Q: The target is a bacterial dihydrofolate reductase, with this sequence: MCAIVAVDKNWAIGNKGKLLVSLPEDQKQNFRVKTMGHPVIYGRKTLDTFPGGRLLPGRENIILSRNRDLSVEGAKVMHSVGEVLEYTKKTPDEVFFIIGGAQIYEQFLPYCDTCIVSRIDAEYEADTYFPDLDNLKEWKGVMTEGPIESVKGVSFEIWTFRRDKRYKVHR

The starting minibinder is: DKTFAEVMLEKMDDILKKADKDERKALKKVLKAFEKAVEENKGEPEKTRNKNLFDVFLSALDKLPKDEKDLMIDLFFAR

A: All the structures and binding outcomes here are computed predictions, and none is an experimental measurement.

Q: What does mutating the binder's Phe77 to Asn do?

A: Phe77, in the binder's tail loop, rests against the target's Gln27, Phe31, Phe50 and Leu56. Predicted affinity falls sharply, and the mutant cannot be placed reliably on the target. In this sequence, the ring probably helps hold the tail against that largely hydrophobic patch.

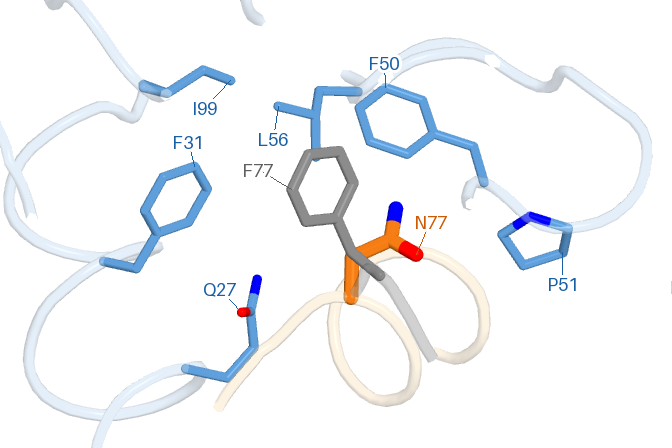
Phe77 to Asn overlaid on the parent pose, with the old side chain gray, the new one orange, and target residues including Phe31, Phe50 and Leu56 blue. These views use one predicted model apiece and draw its polar contacts as dashes; the discussion ignores those that don't recur across predictions.

Q: What about Asp74 to Asn, in the binder's fourth helix?

A: Asp74 forms salt bridges with the target's Arg32 and Arg59, and a backbone hydrogen bond with its Gln27. The mutant is expected to be a much weaker binder, and its position is uncertain. Asn keeps the size but removes the charge, which suggests that the arginines need an acidic partner.

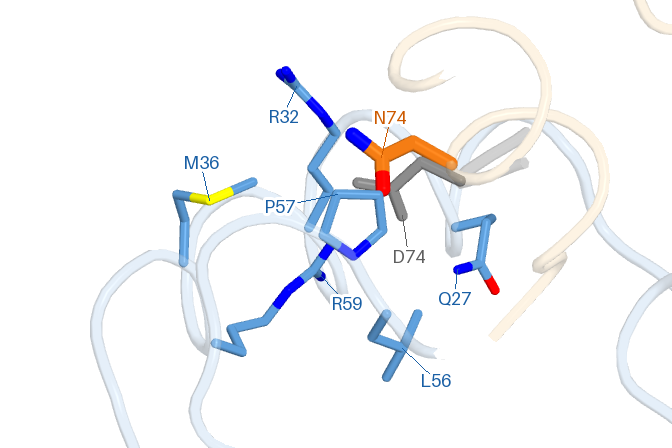
Asp74 to Asn on the parent pose, near target Gln27, Arg32 and Arg59.

Q: And its neighbor, Ile73 to Gln?

A: Ile73 lies against the target's Arg54. Predicted binding is greatly reduced, with no dependable bound structure. A polar amide may be a poor substitute for Ile beside the hydrocarbon part of the arginine.

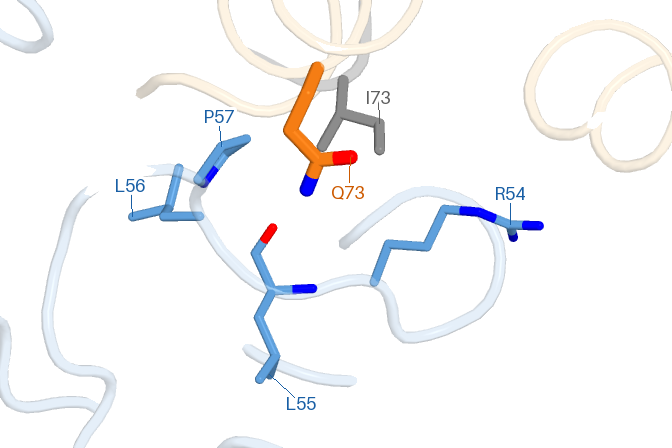
Ile73 to Gln on the parent pose, near target Arg54 and Pro57.

Q: How does Ala19 to Leu fare?

A: Ala19, in the loop after the binder's first helix, has no consistent contact with the target. Predicted affinity drops steeply, and no clear binding mode emerges. The contacts do not explain this, though a larger side chain might crowd the binder's own fold.

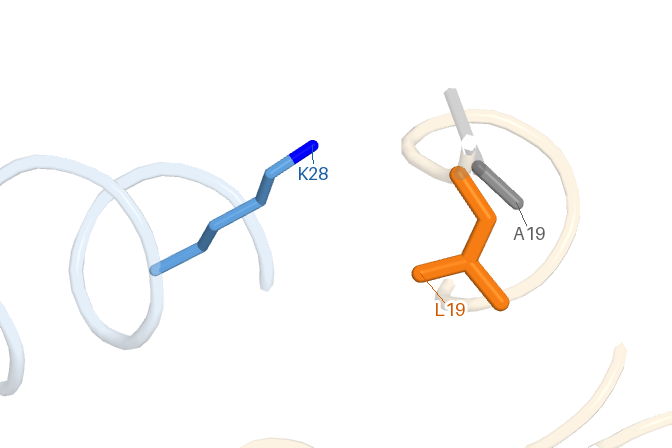
Ala19 to Leu on the parent pose, near target Lys28.

Q: What if the binder's Phe77 goes to Glu?

A: This replaces the ring lying against the target's Gln27, Phe31, Phe50 and Leu56. The mutant is expected to be a far weaker binder. Its placement is unresolved, but burying a charge among mostly nonpolar residues is likely to be costly.

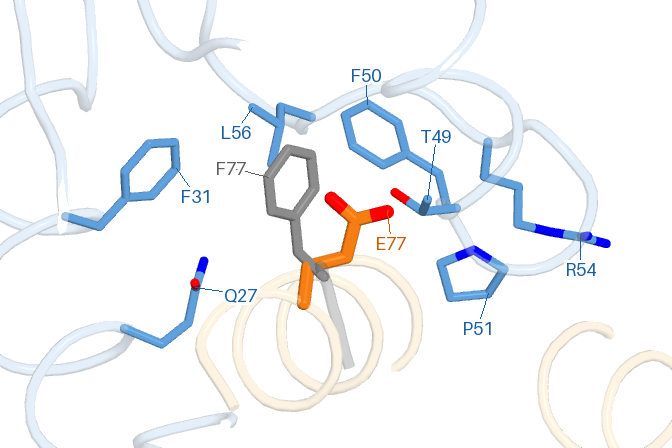
Phe77 to Glu on the parent pose, near target Phe31, Phe50 and Leu56.

Q: What comes of Asp20 to Pro?

A: This binder loop residue only grazes the target's Lys28. Predicted binding is much reduced, leaving no trustworthy pose. So faint a contact explains little; proline may restrict the backbone in a way the loop cannot accommodate.

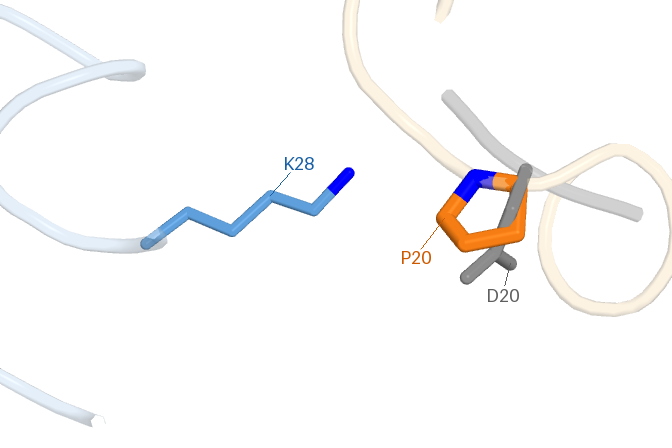
Asp20 to Pro on the parent pose, near target Lys28.

Q: And Asp74 to Pro in the binder?

A: Asp74 pairs with the target's Arg32 and Arg59. Predicted affinity falls a long way, and the bound arrangement is unclear. As with Asn, the charge is gone, and proline probably also distorts the fourth helix.

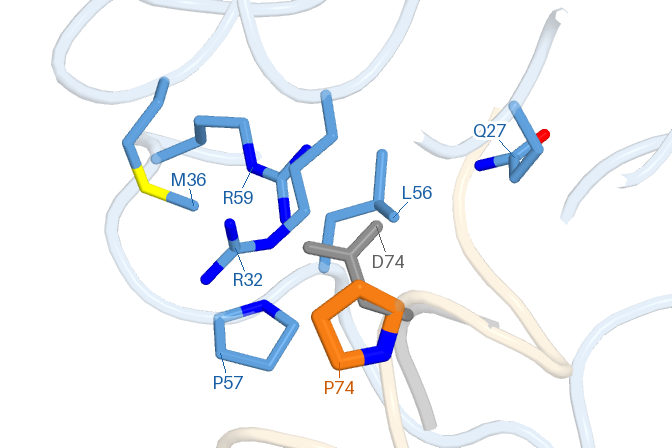
Asp74 to Pro on the parent pose, near target Arg32 and Arg59.

Q: What does Phe76 to Arg do?

A: Phe76, at the end of the binder's fourth helix, just brushes the target's Pro51. A much weaker binder is expected, with no reliable placement. Target contacts hardly account for this. The ring may support the binder's fold, or the new charge may be repelled by the target's Arg54.

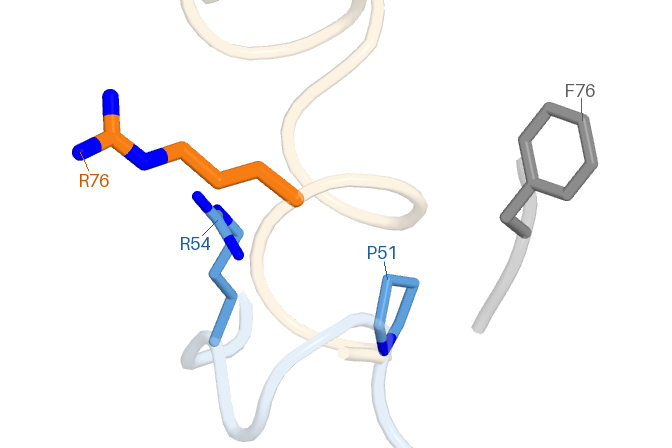
Phe76 to Arg on the parent pose, near target Pro51 and Arg54.

Q: How about Phe54 to Leu, in the binder's third helix?

A: Phe54 sits against the target's Gly52. Predicted affinity rises greatly, and this mutant becomes the parent sequence. Leu54 touches both Pro51 and Gly52, so the smaller side chain may fit this target loop more closely. Elsewhere, the binder's Leu71 gains contact with target Arg32, while its Leu58, Ile73 and Phe77 lose their packing against target Pro51, Arg54 and Gln27, respectively.

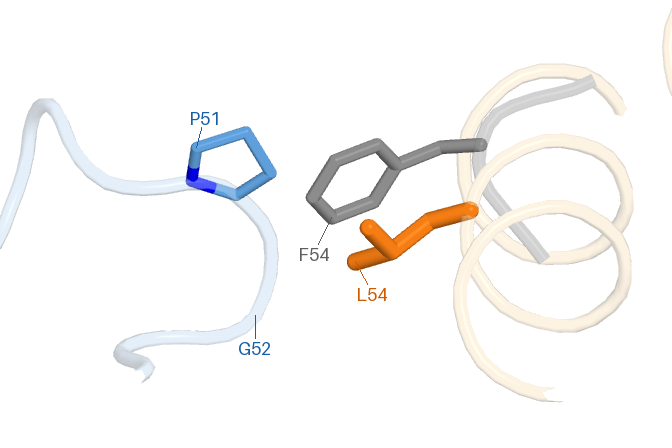
Phe54 to Leu, with target Pro51 and Gly52.

Q: With Leu54 in place, what does Phe77 to Asn do?

A: The binder's Phe77 now rests on the target's Phe50 and Leu56. Predicted binding is sharply reduced, and no convincing complex emerges. This parent sequence also seems to depend on the ring to seat its tail.

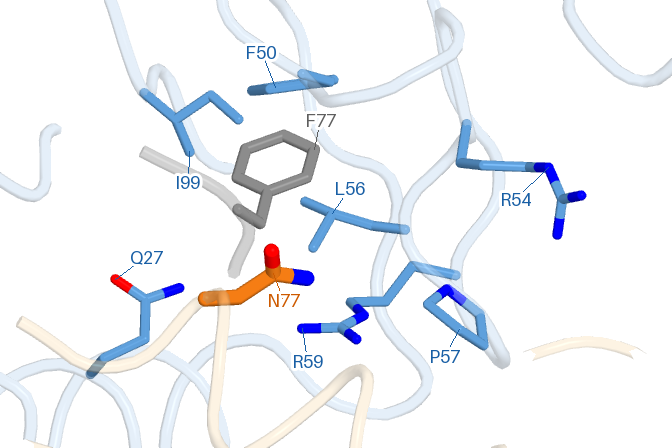
Phe77 to Asn on the parent pose, near target Phe50, Arg54 and Leu56.

Q: And Ala78 to Ile, next along the binder's tail?

A: Ala78 makes a backbone hydrogen bond with the target's Thr49. Predicted binding is essentially unchanged, so the parent sequence keeps Ala. Ile78 retains the bond and adds packing against target Leu19 and Thr49. Binder Phe77 reaches target Thr46, while binder Leu58 leaves target Arg54. These shifts may cancel out, and a backbone bond can survive a change of side chain.

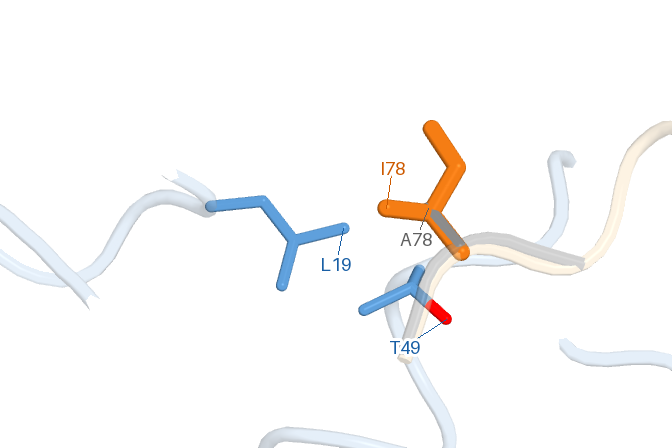
Ala78 to Ile, with target Leu19 and Thr49.

Q: What about Glu23 to Gln, in the binder's second helix?

A: Glu23 forms a salt bridge with the target's Lys28. Predicted affinity falls. Gln23 still hydrogen bonds to the lysine, but a neutral amide probably attracts it less than a carboxylate does. Here too, binder Phe77 gains target Thr46 and binder Leu58 loses target Arg54.

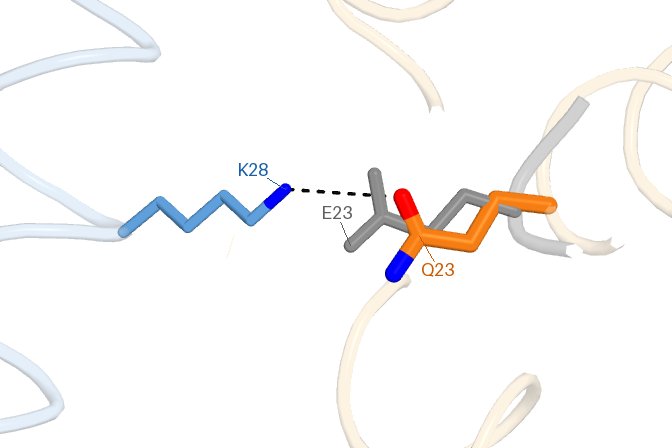
Glu23 to Gln, with target Lys28.

Q: How does Leu75 to Pro fare?

A: Leu75, in the binder's fourth helix, leans on the target's Lys28. The mutant is expected to be a far weaker binder and has no well-defined pose. Proline lacks the backbone NH that a helix uses for hydrogen bonding, so it may disturb the segment carrying the binder's Asp74.

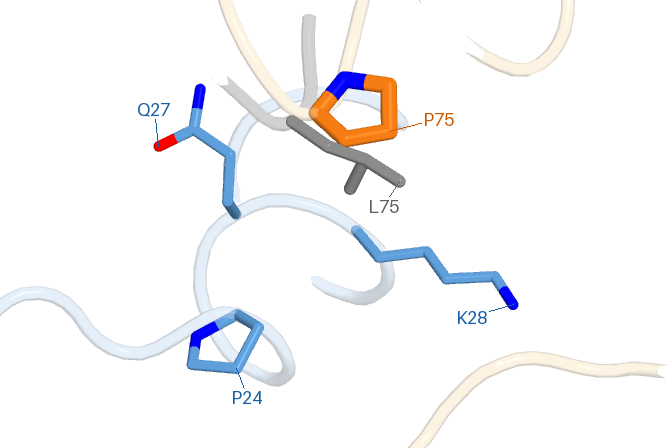
Leu75 to Pro on the parent pose, near target Pro24, Gln27 and Lys28.

Q: And Asp70 to Tyr, in the same helix?

A: Asp70 touches the target's Pro57. Predicted binding is greatly reduced. Tyr70 touches that proline too, so the contacts leave the result unexplained. Either the added bulk or the loss of negative charge near an arginine-rich surface could contribute.

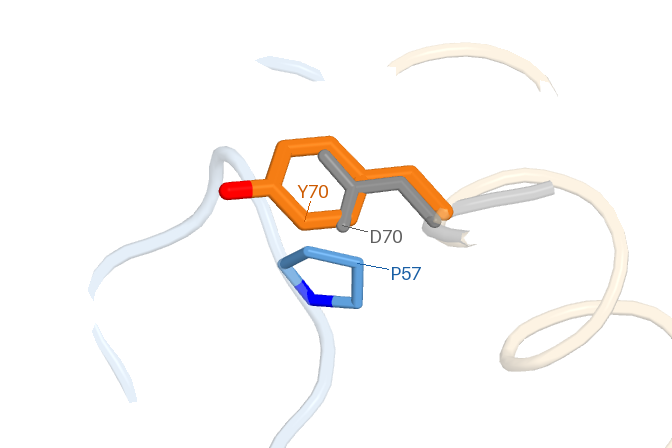
Asp70 to Tyr, with target Pro57.

Q: What does Asp74 to Asn do in the binder carrying Leu54?

A: Asp74 still bridges the target's Arg32 and Arg59 and has its backbone bond with target Gln27. Predicted affinity again falls steeply, with no reliable structure for the complex. That strengthens the inference that the charge matters.

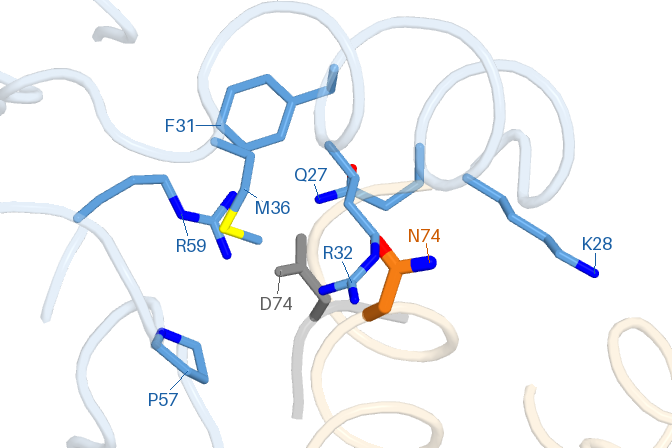
Asp74 to Asn on the parent pose, near target Gln27, Arg32 and Arg59.

Q: What comes of Leu58 to Phe, in the binder's third helix?

A: Leu58 lies against the target's Gly52 and Arg54. A weaker binder is expected. Phe58 contacts target Pro51 and Arg54, binder Phe77 also reaches that proline, and binder Asp70 gains a backbone hydrogen bond with target Arg32. However, the salt bridge from binder Asp62 to target Arg54 disappears. The larger ring may disrupt that pairing at a cost the new contacts do not repay.

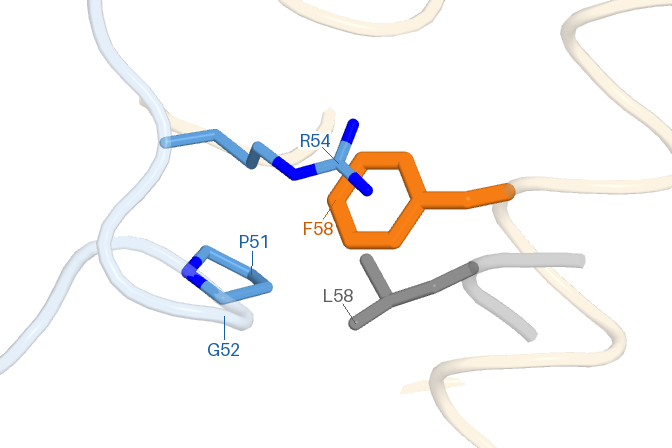
Leu58 to Phe, with target Pro51, Gly52 and Arg54.

Q: How about Lys18 to Ile, in the binder's first helix?

A: Lys18 touches the target's Glu25 and Val151, forming a salt bridge with the former and a hydrogen bond to the backbone of target Glu149. Predicted binding is improved, and Ile18 joins Leu54 in the parent sequence. Ile18 nestles against target Pro24, Glu25, Lys28 and Val151. Binder Leu75 and Phe77 gain packing with target Gln27 and Thr46, respectively, while binder Asp14 leaves target Val151. Broader nonpolar contact plausibly outweighs polar bonds that must compete with water.

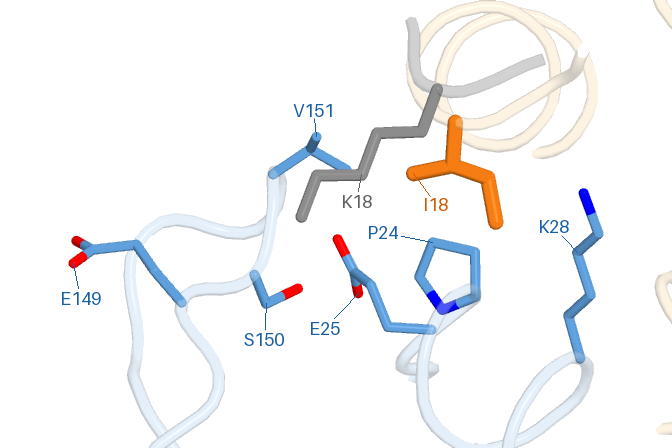
Lys18 to Ile, with target Pro24, Glu25, Lys28 and Val151.

Q: With Ile18 and Leu54 in place, what does Phe77 to Asn do?

A: Here the binder's Phe77 contacts the target's Thr46, Phe50, Leu56 and Ile99, with a backbone hydrogen bond to target Gln27. Predicted affinity rises, and the mutation is kept. Asn77 stays against target Phe50 and Leu56 and hydrogen bonds to the backbone of target Arg54. Only Ile18 distinguishes this mutant from the previous Asn77 mutant. It may steady the binder enough for Asn to find that bond, though the contacts do not establish how.

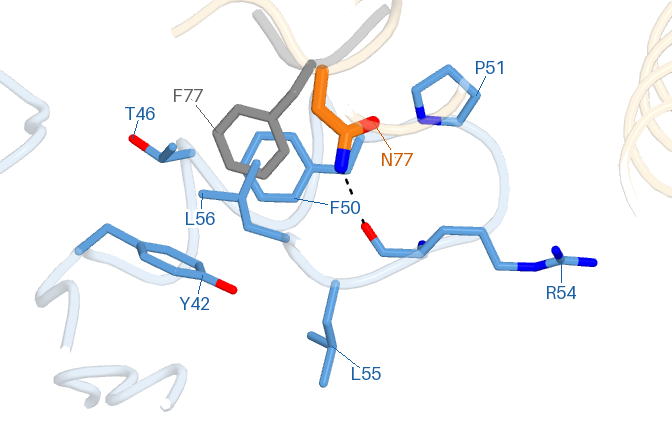
Phe77 to Asn, with target Phe50, Arg54 and Leu56.

Q: Which design comes out best overall?

A: The binder combining Lys18 to Ile, Phe54 to Leu and Phe77 to Asn is expected to be a much stronger binder than the start, and its interface is modelled with confidence. Its sequence is: DKTFAEVMLEKMDDILKIADKDERKALKKVLKAFEKAVEENKGEPEKTRNKNLLDVFLSALDKLPKDEKDLMIDLFNAR

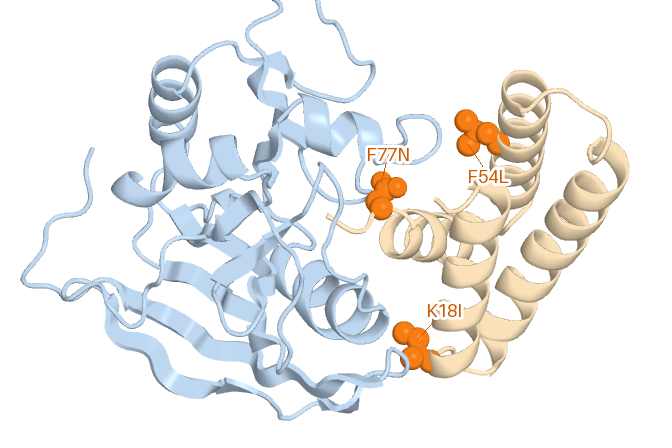
The whole final complex, with the target pale blue, the binder pale orange, and the changed side chains Ile18, Leu54 and Asn77 as orange spheres.

Q: What does this target want from a binder?

A: The predictions favor acidic side chains facing its basic ones: above all binder Asp74 at target Arg32 and Arg59, and also binder Glu23 at target Lys28. The binder's Asp14, Asp62 and Arg79 form further salt bridges with target Lys152, Arg54 and Asp26, respectively, though no mutation tests them directly.

They also favor medium-sized aliphatic side chains: binder Ile18 against target Pro24 and Val151, binder Leu54 and Leu58 along the target loop from Pro51 to Arg54, and binder Ile73 beside target Pro57. Binder position 78 accepts Ala or Ile. Position 77, facing target Phe50 and Leu56, depends on context, with Asn preferred over Phe only once Ile18 is present.

Within the binder, the predictions argue against neutralizing Asp74 or Glu23, proline at 20, 74 or 75, and aromatic rings at 54, 58 or 70. In the starting sequence, they also disfavor Gln73, Glu77, Leu19 and Arg76, the last two at positions that scarcely meet the target.